Q: The target is a bacterial phosphonate transport system substrate-binding protein: MKKILLLFIVFSFFLGACEDKDYPYVDLNDRQDIAISPSKPALTYAYLPQYSHTVSFERHHLLVKYLSAVTGLPIRQVFPDSFADHIKMVGNGKLDISYSNPFVYVKIAKRYKAQAIARVVENTGTPYFRGQIICRKDNKAINSVSDLKGKSWIAVDPSSAGGYLFVLGYLLNHGLKLSDFSEVSFARGSGGKQEQVVMAVYLGKYDFGSIREGTLDVVKKEIDVSQIRVLANTQWYPGWVFAVRSGLSKNVKEKIQQALLRLDIAKPDYRKILEAAGFKKVILATDKDYDPIRNLCKKLNINLDE

The starting minibinder has 67 residues: MDKKTKKLIRKLIKELKKQFPDVEWNESAIEDFTVFLIFLLSGKEYNFDEAEELKKLVREVLEGKDD

Here is the predicted structure of the unmutated complex.
Amino acid sequence: MKKILLLFIVFSFFLGACEDKDYPYVDLNDRQDIAISPSKPALTYAYLPQYSHTVSFERHHLLVKYLSAVTGLPIRQVFPDSFADHIKMVGNGKLDISYSNPFVYVKIAKRYKAQAIARVVENTGTPYFRGQIICRKDNKAINSVSDLKGKSWIAVDPSSAGGYLFVLGYLLNHGLKLSDFSEVSFARGSGGKQEQVVMAVYLGKYDFGSIREGTLDVVKKEIDVSQIRVLANTQWYPGWVFAVRSGLSKNVKEKIQQALLRLDIAKPDYRKILEAAGFKKVILATDKDYDPIRNLCKKLNINLDE
Amino acid sequence: MDKKTKKLIRKLIKELKKQFPDVEWNESAIEDFTVFLIFLLSGKEYNFDEAEELKKLVREVLEGKDD
Repeated sequence: MKKILLLFIVFSFFLGACEDKDYPYVDLNDRQDIAISPSKPALTYAYLPQYSHTVSFERHHLLVKYLSAVTGLPIRQVFPDSFADHIKMVGNGKLDISYSNPFVYVKIAKRYKAQAIARVVENTGTPYFRGQIICRKDNKAINSVSDLKGKSWIAVDPSSAGGYLFVLGYLLNHGLKLSDFSEVSFARGSGGKQEQVVMAVYLGKYDFGSIREGTLDVVKKEIDVSQIRVLANTQWYPGWVFAVRSGLSKNVKEKIQQALLRLDIAKPDYRKILEAAGFKKVILATDKDYDPIRNLCKKLNINLDE
Repeated sequence: MDKKTKKLIRKLIKELKKQFPDVEWNESAIEDFTVFLIFLLSGKEYNFDEAEELKKLVREVLEGKDD
């Protein structure tokens, strides 16, 4: 990340001597299926902002360039301010290609008829992931899930899957509901929310927290993670997903889907793209693949329209 | 020091928009990229508390409170 952005800055200084700042893609001013400004229209792509926008750029800017090149469509990356803004942007046509967790996906599918077209196999080798419940190891008051009653909970975001929804479902299966906790709070800010949950638990500001599995490896350079106990793992759920806005033509949707489905780290041409993104490959997704998320939402009385 | 840092922030924002014109720049993206560049240019390791202080200064510049 550091070296890639430094390279861009140095390149900009060389090109700063050039007068012309014209860029390589062509505006499509007259698109019948999209009412866009007279400037060159581009499709938009966003990574759900679970991390800082620099991380979202570093992970996916090569993917966005690839999609644009292979499909022949002008595609640019946009950076929603929040999970809620990402969802809103799908609904108001400002976001054409969504890469998101499955909880956000079922919301945009229900509200705006967004269509799943592909999903990722992460470096773990599966298209599934899970949530974790964490507490301090030295917390003598917490030895089992039942001990969480009356305790304070810090979660990632109201639209987080591993950092909220999956854990809420796990707690319900153990007879605990939101009203059983002394406090339920969410990490603040535009990024680093997974790390903030861990820090709040590590510093003793909250009794327990919820994160996606893998977050402790991310923070181990900053804190002594041996002071954190993983109290429980949730069951596995369907993973992250590419979805397209319903207003796109069938031909555009198919071009994007086919470009995504070519991506496999075993193929040398795609290795740099997939290494940056943290994927092993991209595989087909259908809406039915996310029925386990819908079933969980029904069980928890979560209204996908709100 | 805030005045000196805010002048750097204004220069970085202009350069970011120049270098990445295919990005839709909003406040949160400007904050994240600008803070990242300050750490990169200074040679300092990322520090969460310093980053949050810098984000405050970026917001002040964007709001016009840079005096």

Where do they meet?

A: The binder's first two helices and their connecting loop cover target L6, F8, I9 and F13 on a hydrophobic helix, a patch around target H53, F57 and F79, and charged target R76 and D81. All structures and outcomes here are computed predictions for the interface, not measurements.

Q: Binder L37 rests against target I9. What does L37Q do?

A: Predicted binding is weaker, with no reliable placement of the binder. A polar amide probably suits this greasy surface poorly.

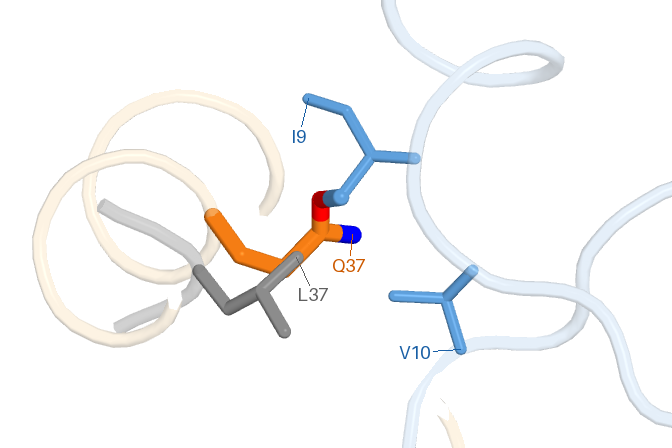
L37Q beside target I9 and V10, with the old side chain gray, the new one orange and target residues blue. In every panel, a dashed line is a polar contact in that particular model; the description keeps to bonds found in a majority of the models.

Q: And Q19W/N26L? Binder Q19 grazes target F8, I9 and S12, while N26 hydrogen-bonds to target D81 and the F79 backbone.

A: The pair is expected to hurt badly, and its pose is uncertain. Leucine cannot make those hydrogen bonds, though tryptophan's bulk may also matter.

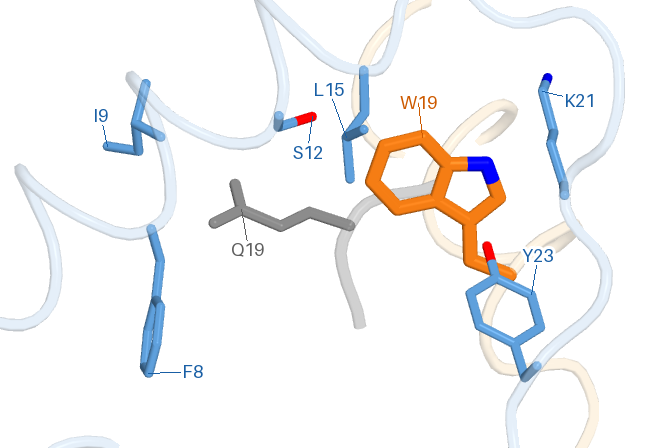
Q19W overlaid on the earlier pose, near target F8, I9 and S12.

Q: In P21Y/E24G, the proline has no lasting contact, and the glutamate pairs with target R76 and touches V78. What happens?

A: This is computed to be very unfavorable, leaving no dependable pose. Losing proline and gaining glycine may loosen the loop.

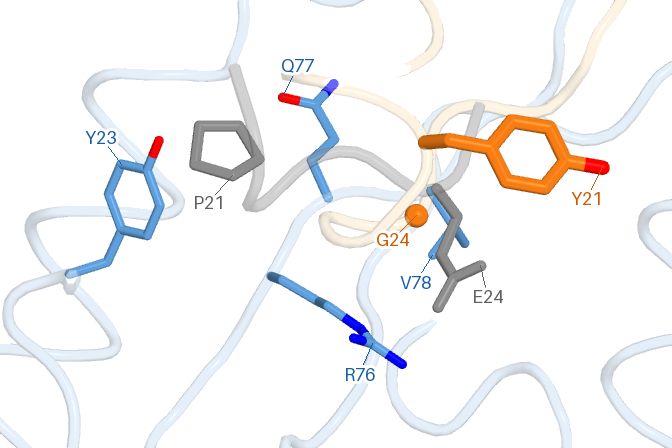
P21Y/E24G overlaid on the earlier pose, near target R76, Q77 and V78.

Q: P21F/F48T changes that proline again, plus a phenylalanine touching target Q196. How does it fare?

A: Predicted binding is about the same, so the start remains the incumbent. The pose shifts, binder F21 meets target I34, and T48 has no steady partner. The gain and loss may cancel.

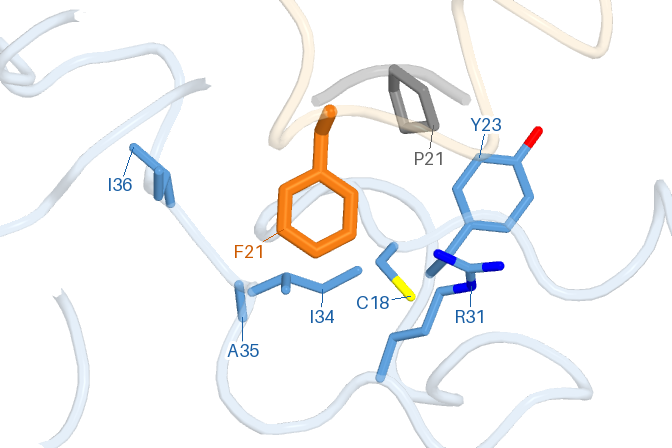
P21F with target Y23, R31 and I34.

Q: What about N26Q/D32P? Besides the hydrogen-bonding asparagine, it replaces an aspartate that touches target S52 and bonds to the H53 backbone.

A: The predicted effect is strongly negative, and the placement is unclear. Proline could disrupt the second helix, and glutamine may overreach the asparagine's partners.

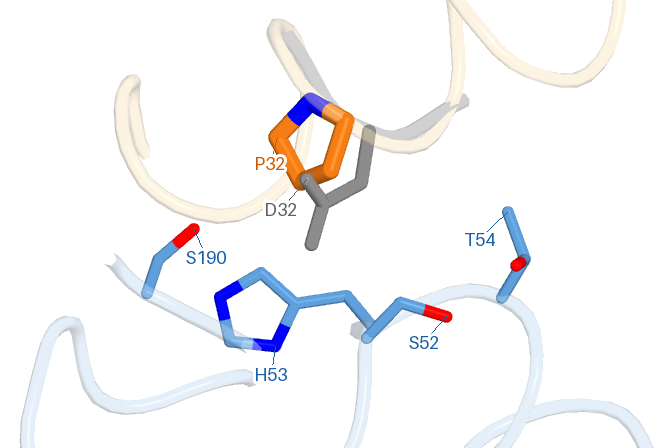
D32P overlaid on the earlier pose, near target S52, H53 and T54.

Q: S28Q/D32L replaces that aspartate and a serine hydrogen-bonded to target H53 and D81. What follows?

A: The variant is predicted to bind far more weakly, without a trustworthy pose. Short polar side chains may fit best here, but neither mutation is isolated.

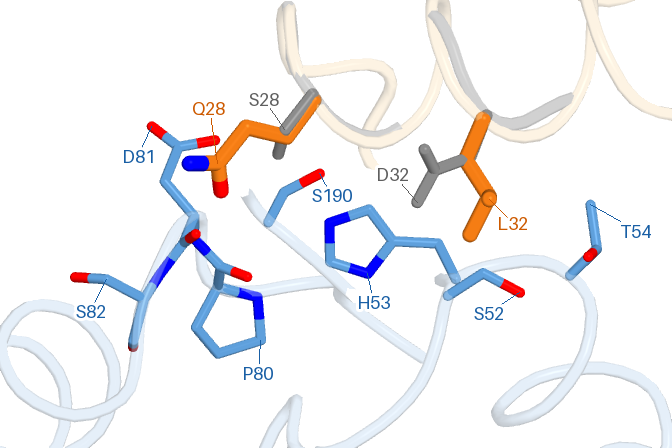
S28Q/D32L overlaid on the earlier pose, near target H53, T54 and D81.

Q: Binder F33, in the second helix, sits against target H53, T54, F57 and F79. What does F33R do?

A: It is expected to hurt greatly, and no clear pose emerges. Burying a charge among these rings is probably costly.

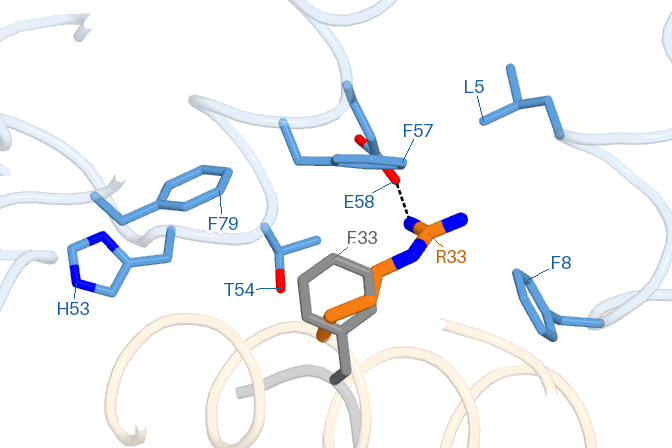
F33R with target H53, T54, F57 and F79.

Q: And F33I, in that same patch?

A: Predicted binding is much stronger, making this the incumbent. I33 contacts target L6, T54 and F57. The pose shifts, bringing binder L8, Q19 and W25 against target F13, I9 and F57, respectively. A smaller hydrophobic residue may let the binder settle more snugly.

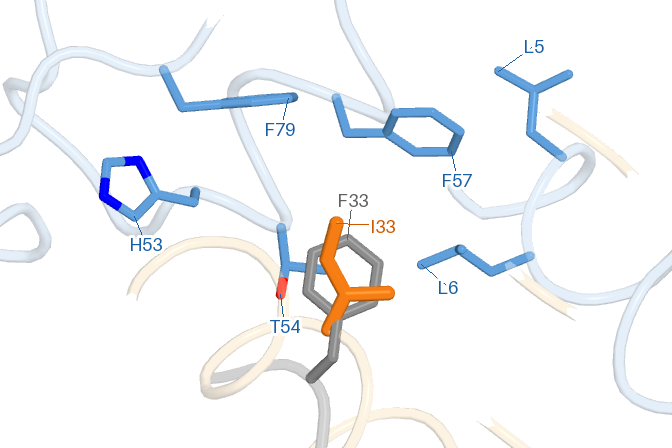
F33I with target L6, T54 and F57.

Q: Binder E15 now skims target I9 and S12, and F36 leans on target K3, L6 and T54. What about E15I/F36D?

A: The pair is computed to be highly favorable and is carried forward. I15 packs against target F13, and D36 hydrogen-bonds to target T54. Binder K14 and K17 gain contacts along target D33 to A35, while binder I33 loses target L6. Both added packing and polar bonding could contribute.

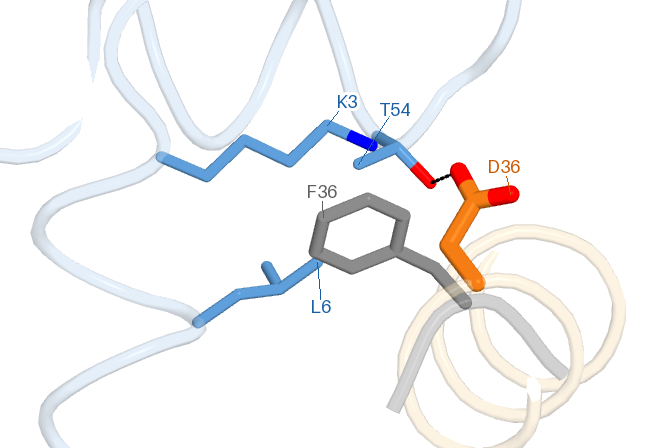
F36D with target K3, L6 and T54.

Q: In the first helix, L16 touches target I9, while Q19 touches target F8 and hydrogen-bonds to S12. How does L16Y/Q19E compare?

A: It is predicted to bind more tightly and becomes the incumbent. Both positions keep their partners, while binder F20 gains target F8 and binder V23 gains target F57. The benefit may come indirectly, through loop packing.

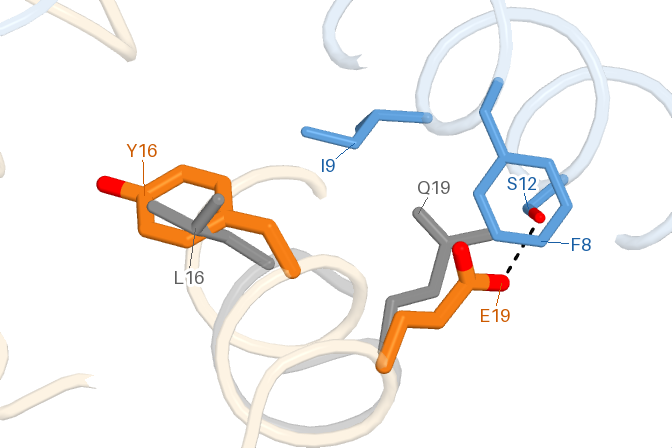
L16Y/Q19E with target F8, I9 and S12.

Q: L12N/E24D alters a leucine on target F13 and the glutamate contacting target R76, Q77 and V78. What results?

A: Predicted binding is much weaker, with the pose unresolved. Asparagine likely suits the aromatic ring poorly, although the shorter acid could contribute.

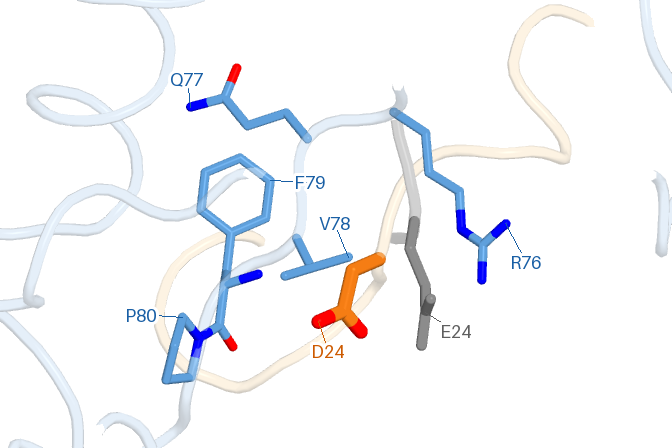
E24D overlaid on the earlier pose, near target R76, Q77 and V78.

Q: E19Q/E24L changes that glutamate too, along with the one on target F8 and S12. Does it matter?

A: Predicted binding hardly changes, and the incumbent stays. Q19 hydrogen-bonds to target S12 and the F8 backbone. L24 loses the salt bridge but keeps its packing and its backbone bond to target Q77, suggesting the charge is dispensable.

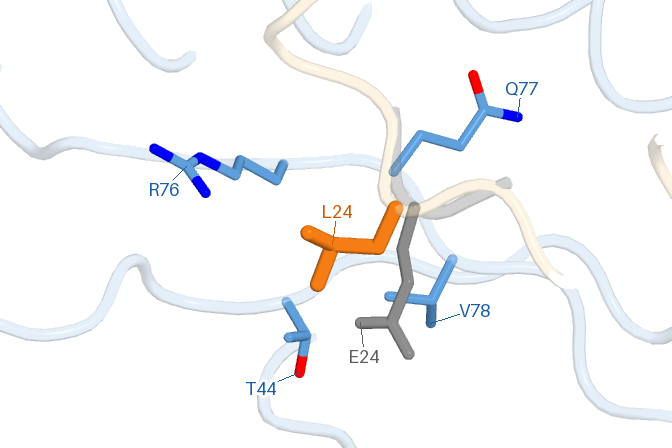
E24L with target R76, Q77 and V78.

Q: Binder V23, in the loop, nestles against target F57, H61 and F79. What does V23T do?

A: The predicted effect is sharply negative. T23 keeps target F57 and F79 but loses H61. Binder D22 loses its bonds to target H61 and Q77, and F20 leaves target F8. A hydroxyl here seems to unsettle the loop, despite new contacts from binder K14.

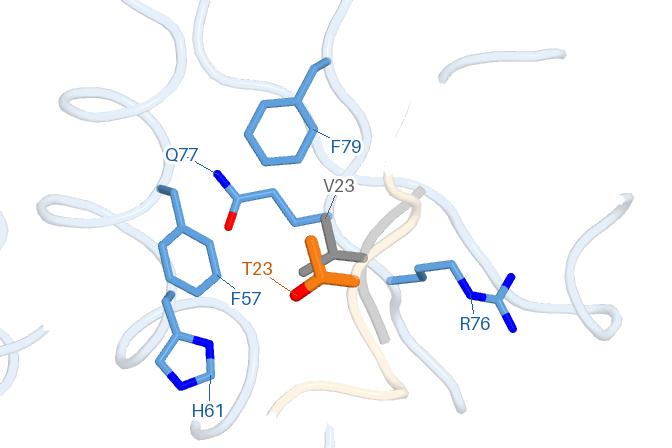
V23T with target F57, H61 and F79.

Q: What about I33N, where the isoleucine touches target T54 and F57?

A: It is computed to be very unfavorable. N33 only brushes target T54, and binder L8 and L12 lose target F13. As with arginine, polarity appears ill suited to this patch.

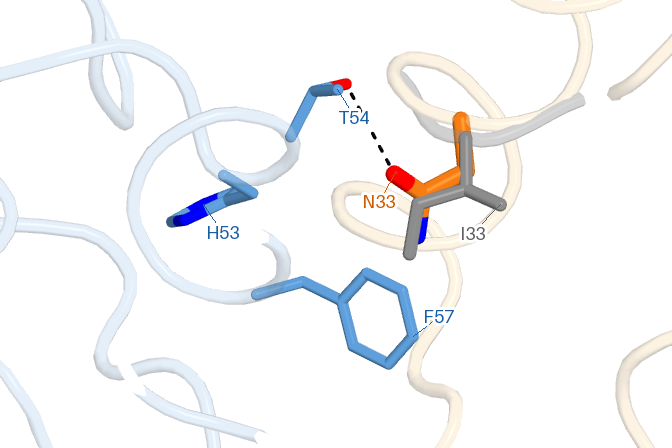
I33N with target H53, T54 and F57.

Q: Binder I15 lies on target F13. How does the reversal I15E fare?

A: It is expected to hurt severely, leaving the placement in doubt. This trial isolates I15, suggesting its hydrophobic contact matters greatly to the incumbent, although earlier designs dock with glutamate.

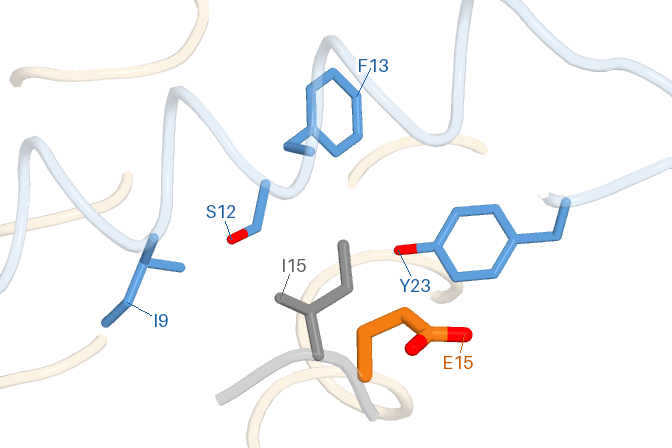
I15E overlaid on the earlier pose, near target I9, S12 and F13.

Q: Binder F20 contacts target L5, F8, I9, F57 and H61, and A29 meets target H53 and F79. What does F20H/A29V do?

A: The variant is predicted to bind much more weakly and has no convincing pose. Histidine may be too polar, valine too bulky, or both.

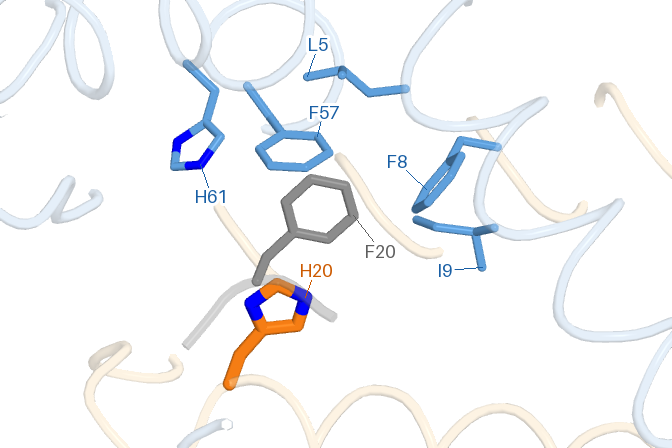
F20H overlaid on the earlier pose, near target F8, F57 and H61.

Q: And F20N/D32R, replacing that ring and the aspartate bonded to target H53 and T54?

A: Predicted binding is far weaker, again without a reliable pose. Asparagine probably cannot bridge the target's helices as the ring does, and arginine may crowd target H53.

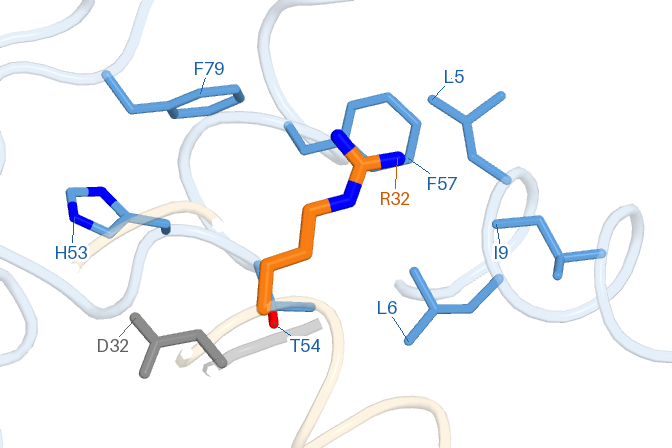
D32R overlaid on the earlier pose, near target H53, T54 and F57.

Q: Which design is best overall?

A: The one carrying E15I/L16Y/Q19E/F33I/F36D, which has a confidently modelled interface and is predicted to bind far more tightly than the start: MDKKTKKLIRKLIKIYKKEFPDVEWNESAIEDITVDLIFLLSGKEYNFDEAEELKKLVREVLEGKDD

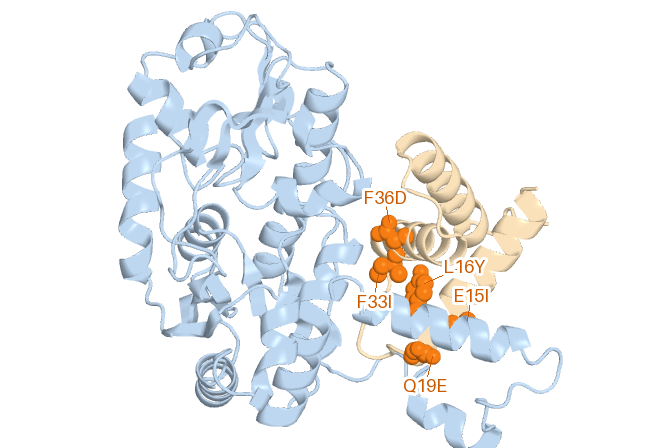
The final complex, with the target pale blue, the binder pale orange and mutated side chains as orange spheres.

Q: What does this target want from a binder?

A: The predictions favor hydrophobic cover for the target's greasy helix, with binder I15 and probably L12 on target F13, and L37 on target I9. Around target F57, they favor compact, nonpolar binder V23 and I33, and probably aromatic F20.

They also appear to favor short hydrogen-bonding residues at binder positions 26, 28, 32 and 36, facing target H53, T54 and D81, though that evidence comes from paired mutations. Binder position 24 seems to need packing more than charge. Avoid polar replacements at the hydrophobic positions, and be wary of glycine in the loop or proline in the second helix.